# A nanobody against ribosomal protein L17

Target, 50S ribosomal protein L17 from the Parcubacteria group: MRKRKSGRKFGREKDQRNALMTHLAGALIANGKIRTTEAKARELRPYVERLITKARKGNLATRRDLGRSLTPRQVKVLVDDIAPKFTSRPGGYTRIIKLPSRKSDGAKQAIIELL

Starting nanobody: QVQLVETGGGLVQPGGSLRLSCTASGFTFYFYEMNWVRQAPGKGLEWLSGIKRGSGSTYYADSVKGRFTISRDNAKNTLYLQMNSLQPDDTAVYFCAKLDTIYDEETGGPYYIYYWGQGTQVTVSS

Predicted structure:
Amino acid sequence: MRKRKSGRKFGREKDQRNALMTHLAGALIANGKIRTTEAKARELRPYVERLITKARKGNLATRRDLGRSLTPRQVKVLVDDIAPKFTSRPGGYTRIIKLPSRKSDGAKQAIIELL
Amino acid sequence: QVQLVETGGGLVQPGGSLRLSCTASGFTFYFYEMNWVRQAPGKGLEWLSGIKRGSGSTYYADSVKGRFTISRDNAKNTLYLQMNSLQPDDTAVYFCAKLDTIYDEETGGPYYIYYWGQGTQVTVSS
Repeated sequence: MRKRKSGRKFGREKDQRNALMTHLAGALIANGKIRTTEAKARELRPYVERLITKARKGNLATRRDLGRSLTPRQVKVLVDDIAPKFTSRPGGYTRIIKLPSRKSDGAKQAIIELL
Repeated sequence: QVQLVETGGGLVQPGGSLRLSCTASGFTFYFYEMNWVRQAPGKGLEWLSGIKRGSGSTYYADSVKGRFTISRDNAKNTLYLQMNSLQPDDTAVYFCAKLDTIYDEETGGPYYIYYWGQGTQVTVSS
């Protein structure tokens, strides 16, 4: 059993997870569809849907908040192009489509896409 | 399922105009880049024009720039191609095409899938 260091390693693991989610969210915003593991797609869904909900507000404070996680270009696409299509929906902005397992390691794959 | 239905083709004299329409269903039209391509008799496919998702930017092949105008009506799920100053060389089957861009986390890059309709015949005869 490996001994674990405390403190900063714990914070770094959380930061790495957030960076992964922001990277995948950025790719989804840019492309409309991404292929990833089912586990990552399921984790990404609530994350990106919160971003879309914020973007529907569209005010200056919301753009600044989104800018902490997304690039200025990604914020512009999200607020100006994507979010307006969902003005009447209370949620459900994405769909996950299960794919066959990856042959190399058996990992369950999925596509997550903007509706 | 993705369905694309092209209409508006026909016979026209040189110098004439036509407006093609493409009605889309089975996907959220707003989120996808749309394109027009054509195939002249005995030739390969020629890309003509594209329009990015949303109210996005348009781009054109040099062969049609200034004569053809791509547009989209996102409320009606319809793509248009206004073709002016038609010449006999424009005779072809015209196809509406949906471009799927899929980011693959494993490879770190996008790949592309095209869907297209049955086409509509445009004939320009002198």

Every structure and outcome here is computed, and none rests on a measurement. Numbering is sequential along each chain, not by an antibody scheme, and residues belong to the binder unless assigned to the target.

The site has two main parts. In the first, CDR3 pairs with a target strand through backbone hydrogen bonds from Tyr103 and Glu105, while its acidic side chains form salt bridges with target Lys33, Arg35, Lys40 and Arg102. In the second, Phe31 of CDR1 rests against target Ile82, Lys85, Phe86 and Leu114. Arg53 of CDR2 adds a hydrogen bond to the backbone of target Ile29.

## Round 1: Glu106Tyr

For the Glu106Tyr variant, the predicted strength of binding persists. This CDR3 position trades its salt bridge with target Arg102 for packing against the same residue, suggesting that the charge pair is replaceable. The starting design is kept.

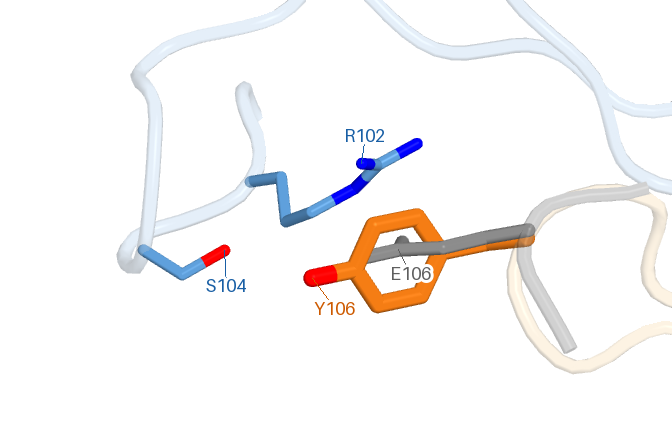
Glu106Tyr beside target Arg102 and Ser104, with the old side chain gray, the new one orange and target residues blue. Only one of the repeated predictions is pictured each time, with dashes for its possible hydrogen bonds; the text goes by what most predictions agree on, which may be fewer bonds.

## Round 2: Pro110Ile

In short, Pro110Ile is predicted to bind better. The CDR3 proline has no lasting target contact, whereas isoleucine grazes target Asn31, and Thr101 gains hydrogen bonds to that asparagine. The benefit may be indirect and particular to this version of the loop. The substitution is carried forward.

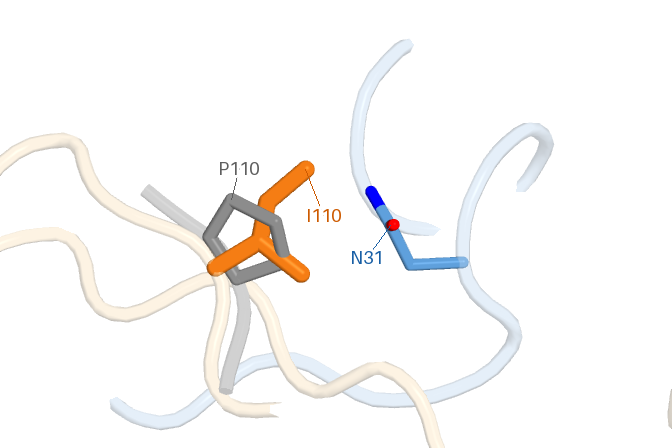
Pro110Ile beside target Asn31.

## Round 3: Thr28Met + Phe31Tyr + Arg53Phe

Relative to the best design so far, Thr28Met + Phe31Tyr + Arg53Phe is expected to bind worse. Beforehand, Thr28 lies against target Lys85, Phe31 occupies the hydrophobic patch, and Arg53 hydrogen-bonds to the backbone of target Ile29 and Ala30. A phenylalanine side chain cannot donate those bonds, but the variant cannot be placed reliably, so the cause is uncertain. All three are dropped.

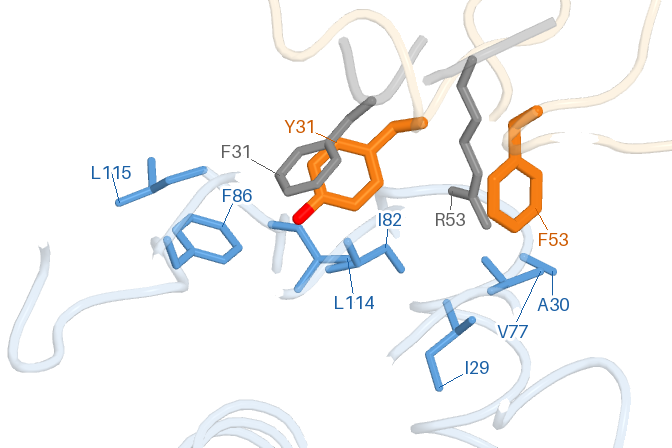
Phe31Tyr and Arg53Phe with target Ile29, Ala30, Ile82, Phe86 and Leu114.

## Round 4: Ile102Gln + Tyr103Glu + Tyr111Asp

Modelling places Ile102Gln + Tyr103Glu + Tyr111Asp far below the best design so far. Originally, Ile102 and Tyr103 together cover target Ala27, Lys33 and Ile34, Tyr103 hydrogen-bonds to target His23, and Tyr111 brushes target Arg35. The polar replacements plausibly give up packing along the strand, although no dependable binding geometry emerges to confirm this. The set is discarded.

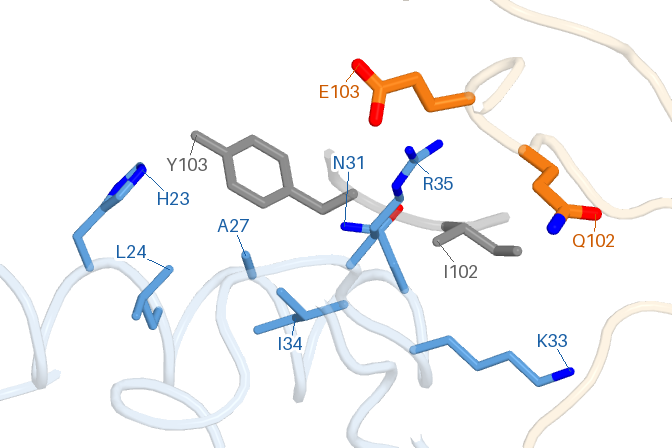
Tyr103Glu and Ile102Gln, laid onto the earlier design's pose, with target His23, Ala27, Lys33, Ile34 and Arg35.

## Round 5: Phe31Val

If Phe31Val were made, binding would be expected to suffer. The phenyl ring nestles against target Ile82, Phe86, Leu114 and Leu115, whereas valine only skims target Gly32 and Leu115. Valine is hydrophobic too, but seemingly too short to fill this patch. Phe31 stays.

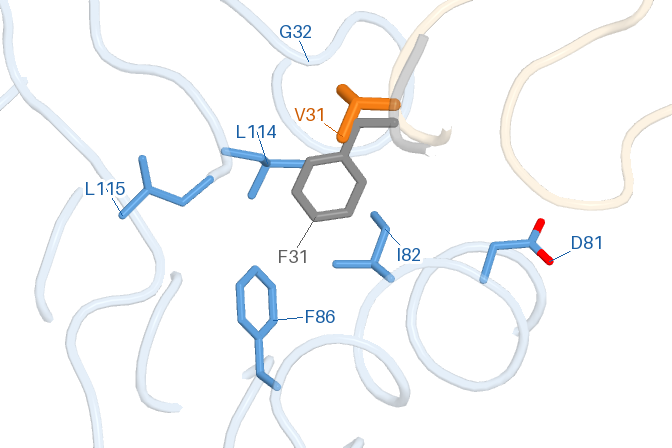
Phe31Val with target Gly32, Ile82, Phe86, Leu114 and Leu115.

## Round 6: Gly54Leu + Glu105Asp + Glu106Ser

With Gly54Leu + Glu105Asp + Glu106Ser, the computed strength of binding grows. In CDR2, Leu54 reaches target Asp81, where glycine had no stable contact. Asp105 no longer packs against target Lys40 but keeps that salt bridge and the hydrogen bond to target Thr36. Ser106 gives up the salt bridge with target Arg102. The new packing may outweigh these losses, though this round cannot apportion credit. All three are adopted.

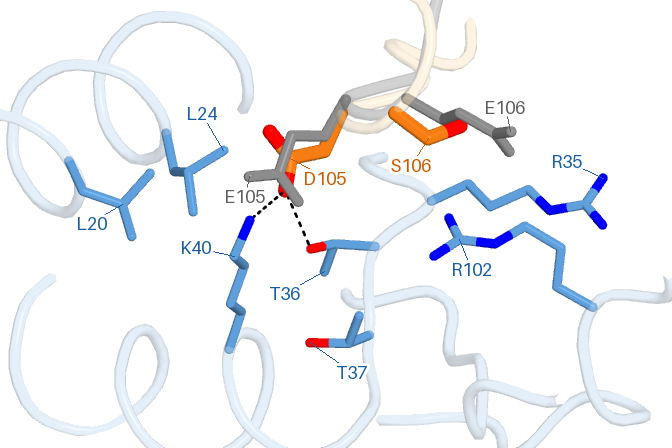
Glu105Asp and Glu106Ser with target Leu24, Thr36, Lys40 and Arg102.

## Round 7: Ile110Pro

The prediction for Ile110Pro is better binding. Restoring proline removes the faint contact with target Asn31 and adds none. The contacts do not explain why both directions of this exchange are favored, though the loop has meanwhile changed at 105 and 106. Pro110 is carried forward.

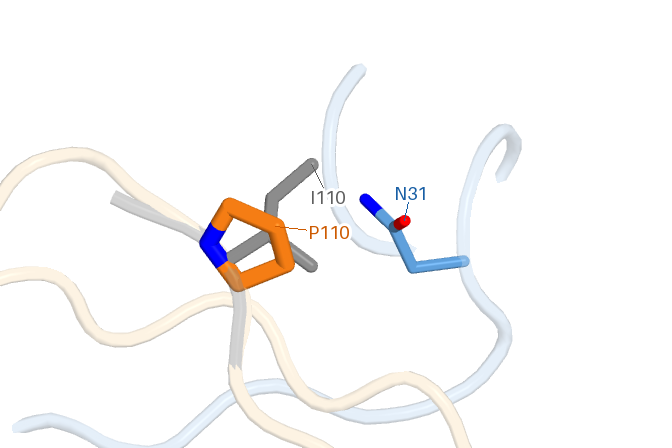
Ile110Pro beside target Asn31.

## Round 8: Phe29Val + Ser106Thr + Gly109Lys

Compared with the best design so far, Phe29Val + Ser106Thr + Gly109Lys is predicted to bind better. Thr106 hydrogen-bonds to target Arg102, which serine scarcely reached. Positions 29 and 109 have no lasting target contact before or after, yet Gly26 gains a hydrogen bond to target Arg95, and Tyr32 gains one to the backbone of target Gly32. CDR1 may therefore have settled differently. The three are kept together.

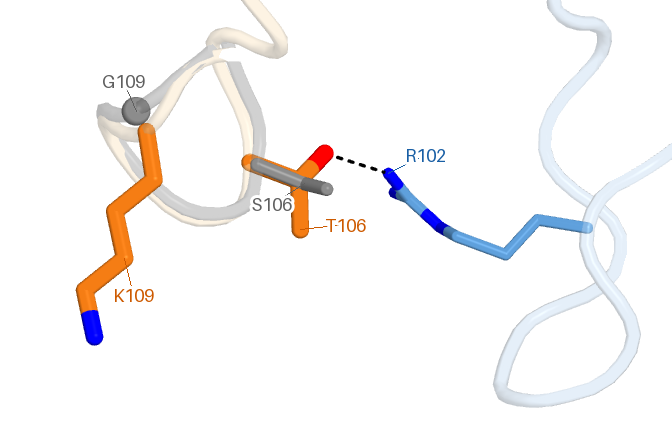
Ser106Thr and Gly109Lys with target Arg102.

## Round 9: Leu54Gly + Asp105Glu + Thr106Glu

Computation puts Leu54Gly + Asp105Glu + Thr106Glu far below the best design so far. The glutamates recover packing against target Lys40 and the salt bridge with target Arg102, while Gly54 retains only a trace of contact with target Asp81. The missing leucine is a plausible cause, but it is not tested alone. None is retained.

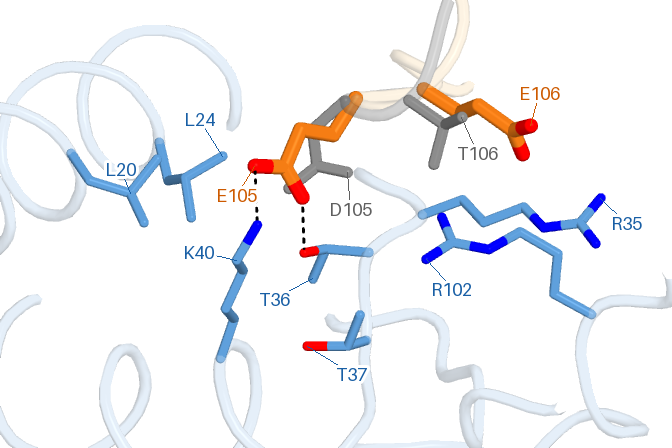
Asp105Glu and Thr106Glu with target Leu24, Thr36, Lys40 and Arg102.

## Round 10: Asp105Trp

Making Asp105Trp would, by prediction, compromise binding. Tryptophan spreads onto target Leu20 and His23 but loses the hydrogen bond to target Thr36 and the salt bridge with target Lys40. Tyr103 also loses its bond to target His23. Broader contact apparently cannot repay the loss of well-matched polar partners, and Asp105 stays.

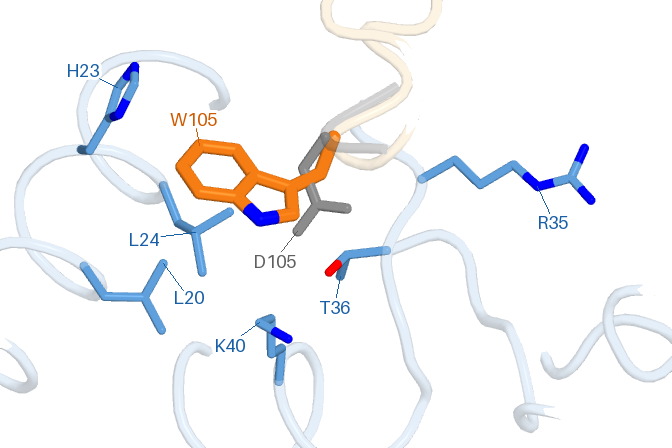
Asp105Trp with target Leu20, His23, Thr36 and Lys40.

## Round 11: Tyr112Arg

For Tyr112Arg, the modelled strength of binding stays about the same. Neither side chain at this CDR3 position engages the target steadily, which fits the outcome. The best design so far is unchanged.

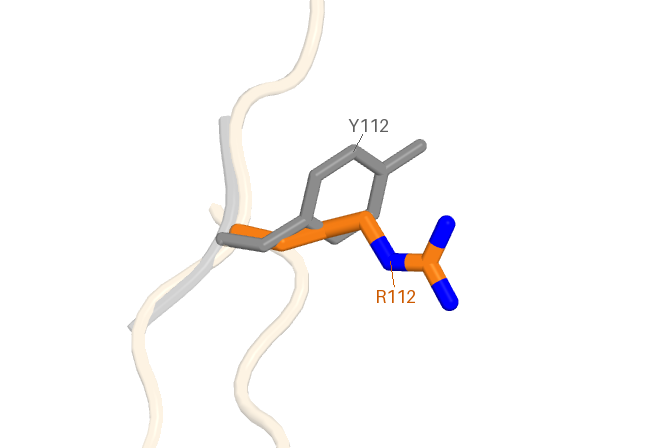
Tyr112Arg, with no target residue close enough to draw.

## Round 12: Leu54His

In brief, Leu54His is expected to bind far worse. Histidine keeps the contact with target Asp81 and adds target Ile82, but Phe31 loses its packing against target Leu114. The rigid, more polar ring may fit less well than leucine and disturb the neighboring hydrophobic patch. Leu54 remains.

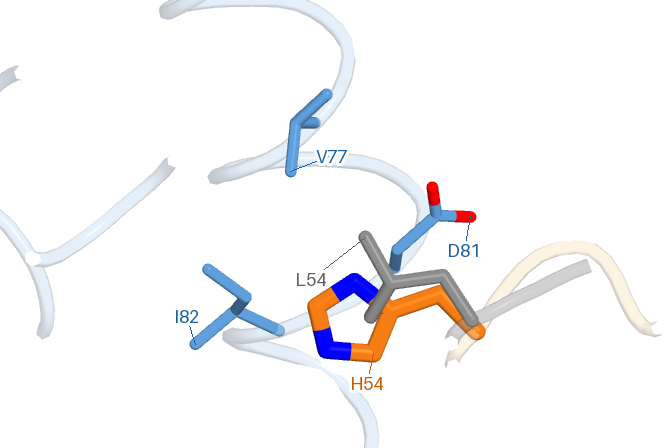
Leu54His with target Val77, Asp81 and Ile82.

## Round 13: Tyr112Arg + Ile113Arg

Against the best design so far, Tyr112Arg + Ile113Arg is predicted to bind better. Neither position holds a target contact before or after, so the contacts offer no explanation. Since Tyr112Arg alone made little difference, the gain appears to need Arg113, by itself or with its neighbor. Both are adopted.

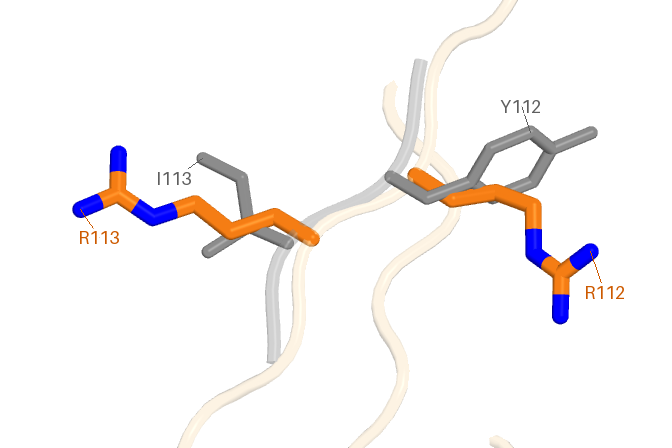
Tyr112Arg and Ile113Arg, with no target residue close enough to draw.

## Round 14: Gly26Lys + Phe27Leu + Arg53Tyr

Modelling ranks Gly26Lys + Phe27Leu + Arg53Tyr far below the best design so far. Lys26 preserves the backbone bond to target Arg95, while Leu27 loses a slight contact with target Leu115. Tyr53 packs more widely and still bonds to the backbone of target Ile29, but no longer to that of target Ala30. Thr28 also lets go of target Lys85 and Leu115. The damage could arise in either loop, and the set is dropped.

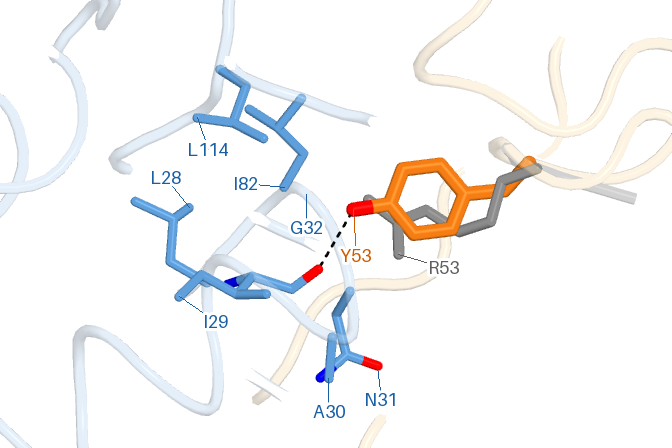
Arg53Tyr with target Ile29, Ala30, Asn31 and Gly32.

## Round 15: Asp105Glu

If Asp105Glu were made alone, predicted binding would be essentially untouched. Both acids hydrogen-bond to target Thr36 and pair with target Lys40, and glutamate merely adds packing against that lysine. The carboxylate seems to matter more than chain length. Asp105 is kept.

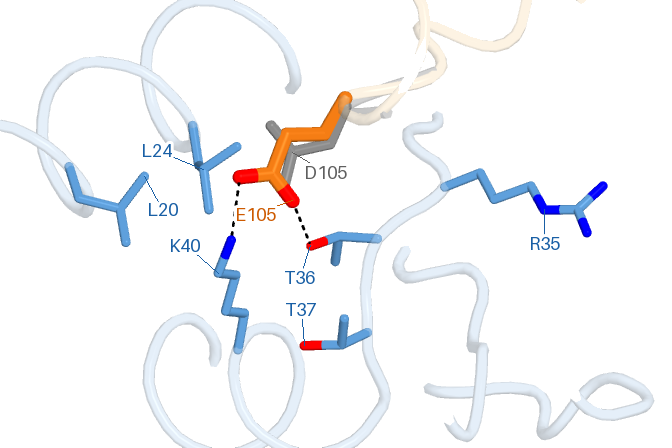
Asp105Glu with target Leu24, Arg35, Thr36 and Lys40.

## Round 16: Thr106Glu

For Thr106Glu, the computed strength of binding holds roughly steady. A salt bridge replaces the hydrogen bond to target Arg102, and Thr106 is retained. With each glutamate tolerated separately, the loss in round 9 points toward Leu54Gly, although a combined effect remains possible.

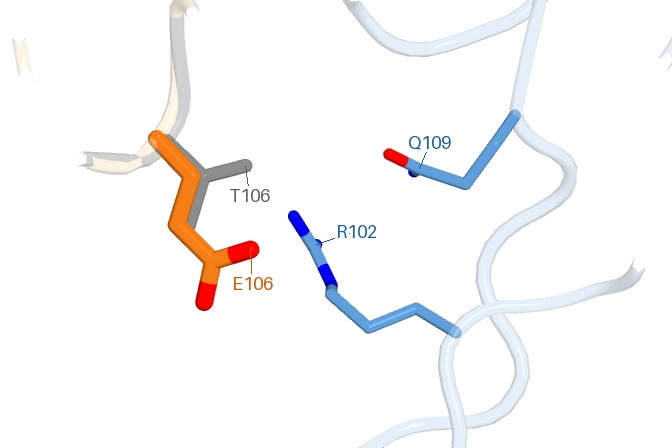
Thr106Glu with target Arg102 and Gln109.

## Round 17: Leu54Gly + Thr106Gly + Pro110Val

The prediction for Leu54Gly + Thr106Gly + Pro110Val is far worse binding. The glycines keep only glancing contacts with target Asp81 and Arg102, while Val110 gains packing against target Asn31. Tyr30 and Tyr32 lose hydrogen bonds, and Phe31 again parts from target Leu114. This echoes round 12 and suggests that Leu54 helps seat CDR1, though the other substitutions may contribute. None is adopted.

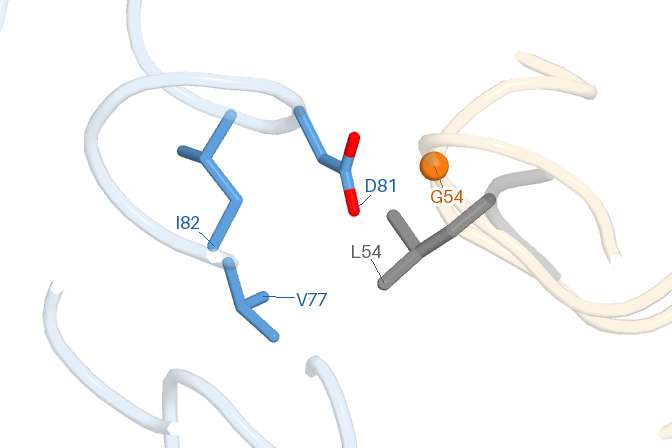
Leu54Gly with target Val77, Asp81 and Ile82.

## The final design

The best design overall comes from round 13: QVQLVETGGGLVQPGGSLRLSCTASGFTVYFYEMNWVRQAPGKGLEWLSGIKRLSGSTYYADSVKGRFTISRDNAKNTLYLQMNSLQPDDTAVYFCAKLDTIYDDTTGKPYRRYYWGQGTQVTVSS

It differs from the start by Phe29Val + Gly54Leu + Glu105Asp + Glu106Thr + Gly109Lys + Tyr112Arg + Ile113Arg. It is predicted to bind far better, and its interface is modelled with confidence.

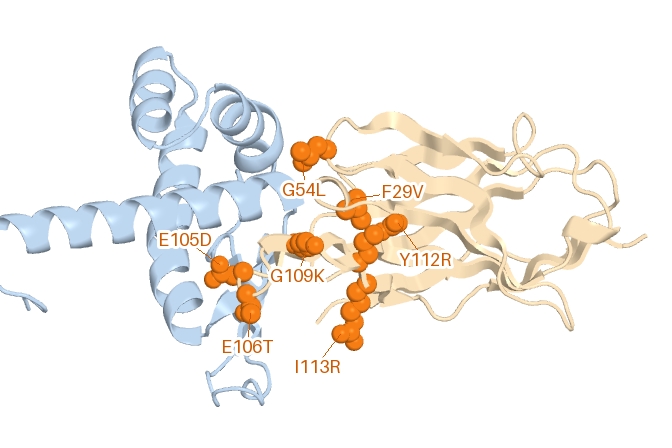
The final complex, with the target pale blue, the binder pale orange and side chains that differ from the start as orange spheres.

## What this target wants

At the hydrophobic patch around target Ile82, Phe86 and Leu114, the predictions favor a large nonpolar ring at binder position 31, with leucine nearby at 54 against target Asp81. Along the strand, they favor either acid at 105 to meet target Thr36 and Lys40. They also favor keeping Ile102 and Tyr103 for packing and Arg53 as a donor to the target backbone, although that evidence comes only from combined substitutions.

Position 106 accepts several side chains and does not appear to need a salt bridge. The arginine pair at 112 and 113 is favored for reasons the contacts do not reveal. The predictions argue against a small side chain at 31, histidine or probably glycine at 54, bulk in place of the carboxylate at 105, and wholesale polar replacement of the CDR3 residues that cover the strand.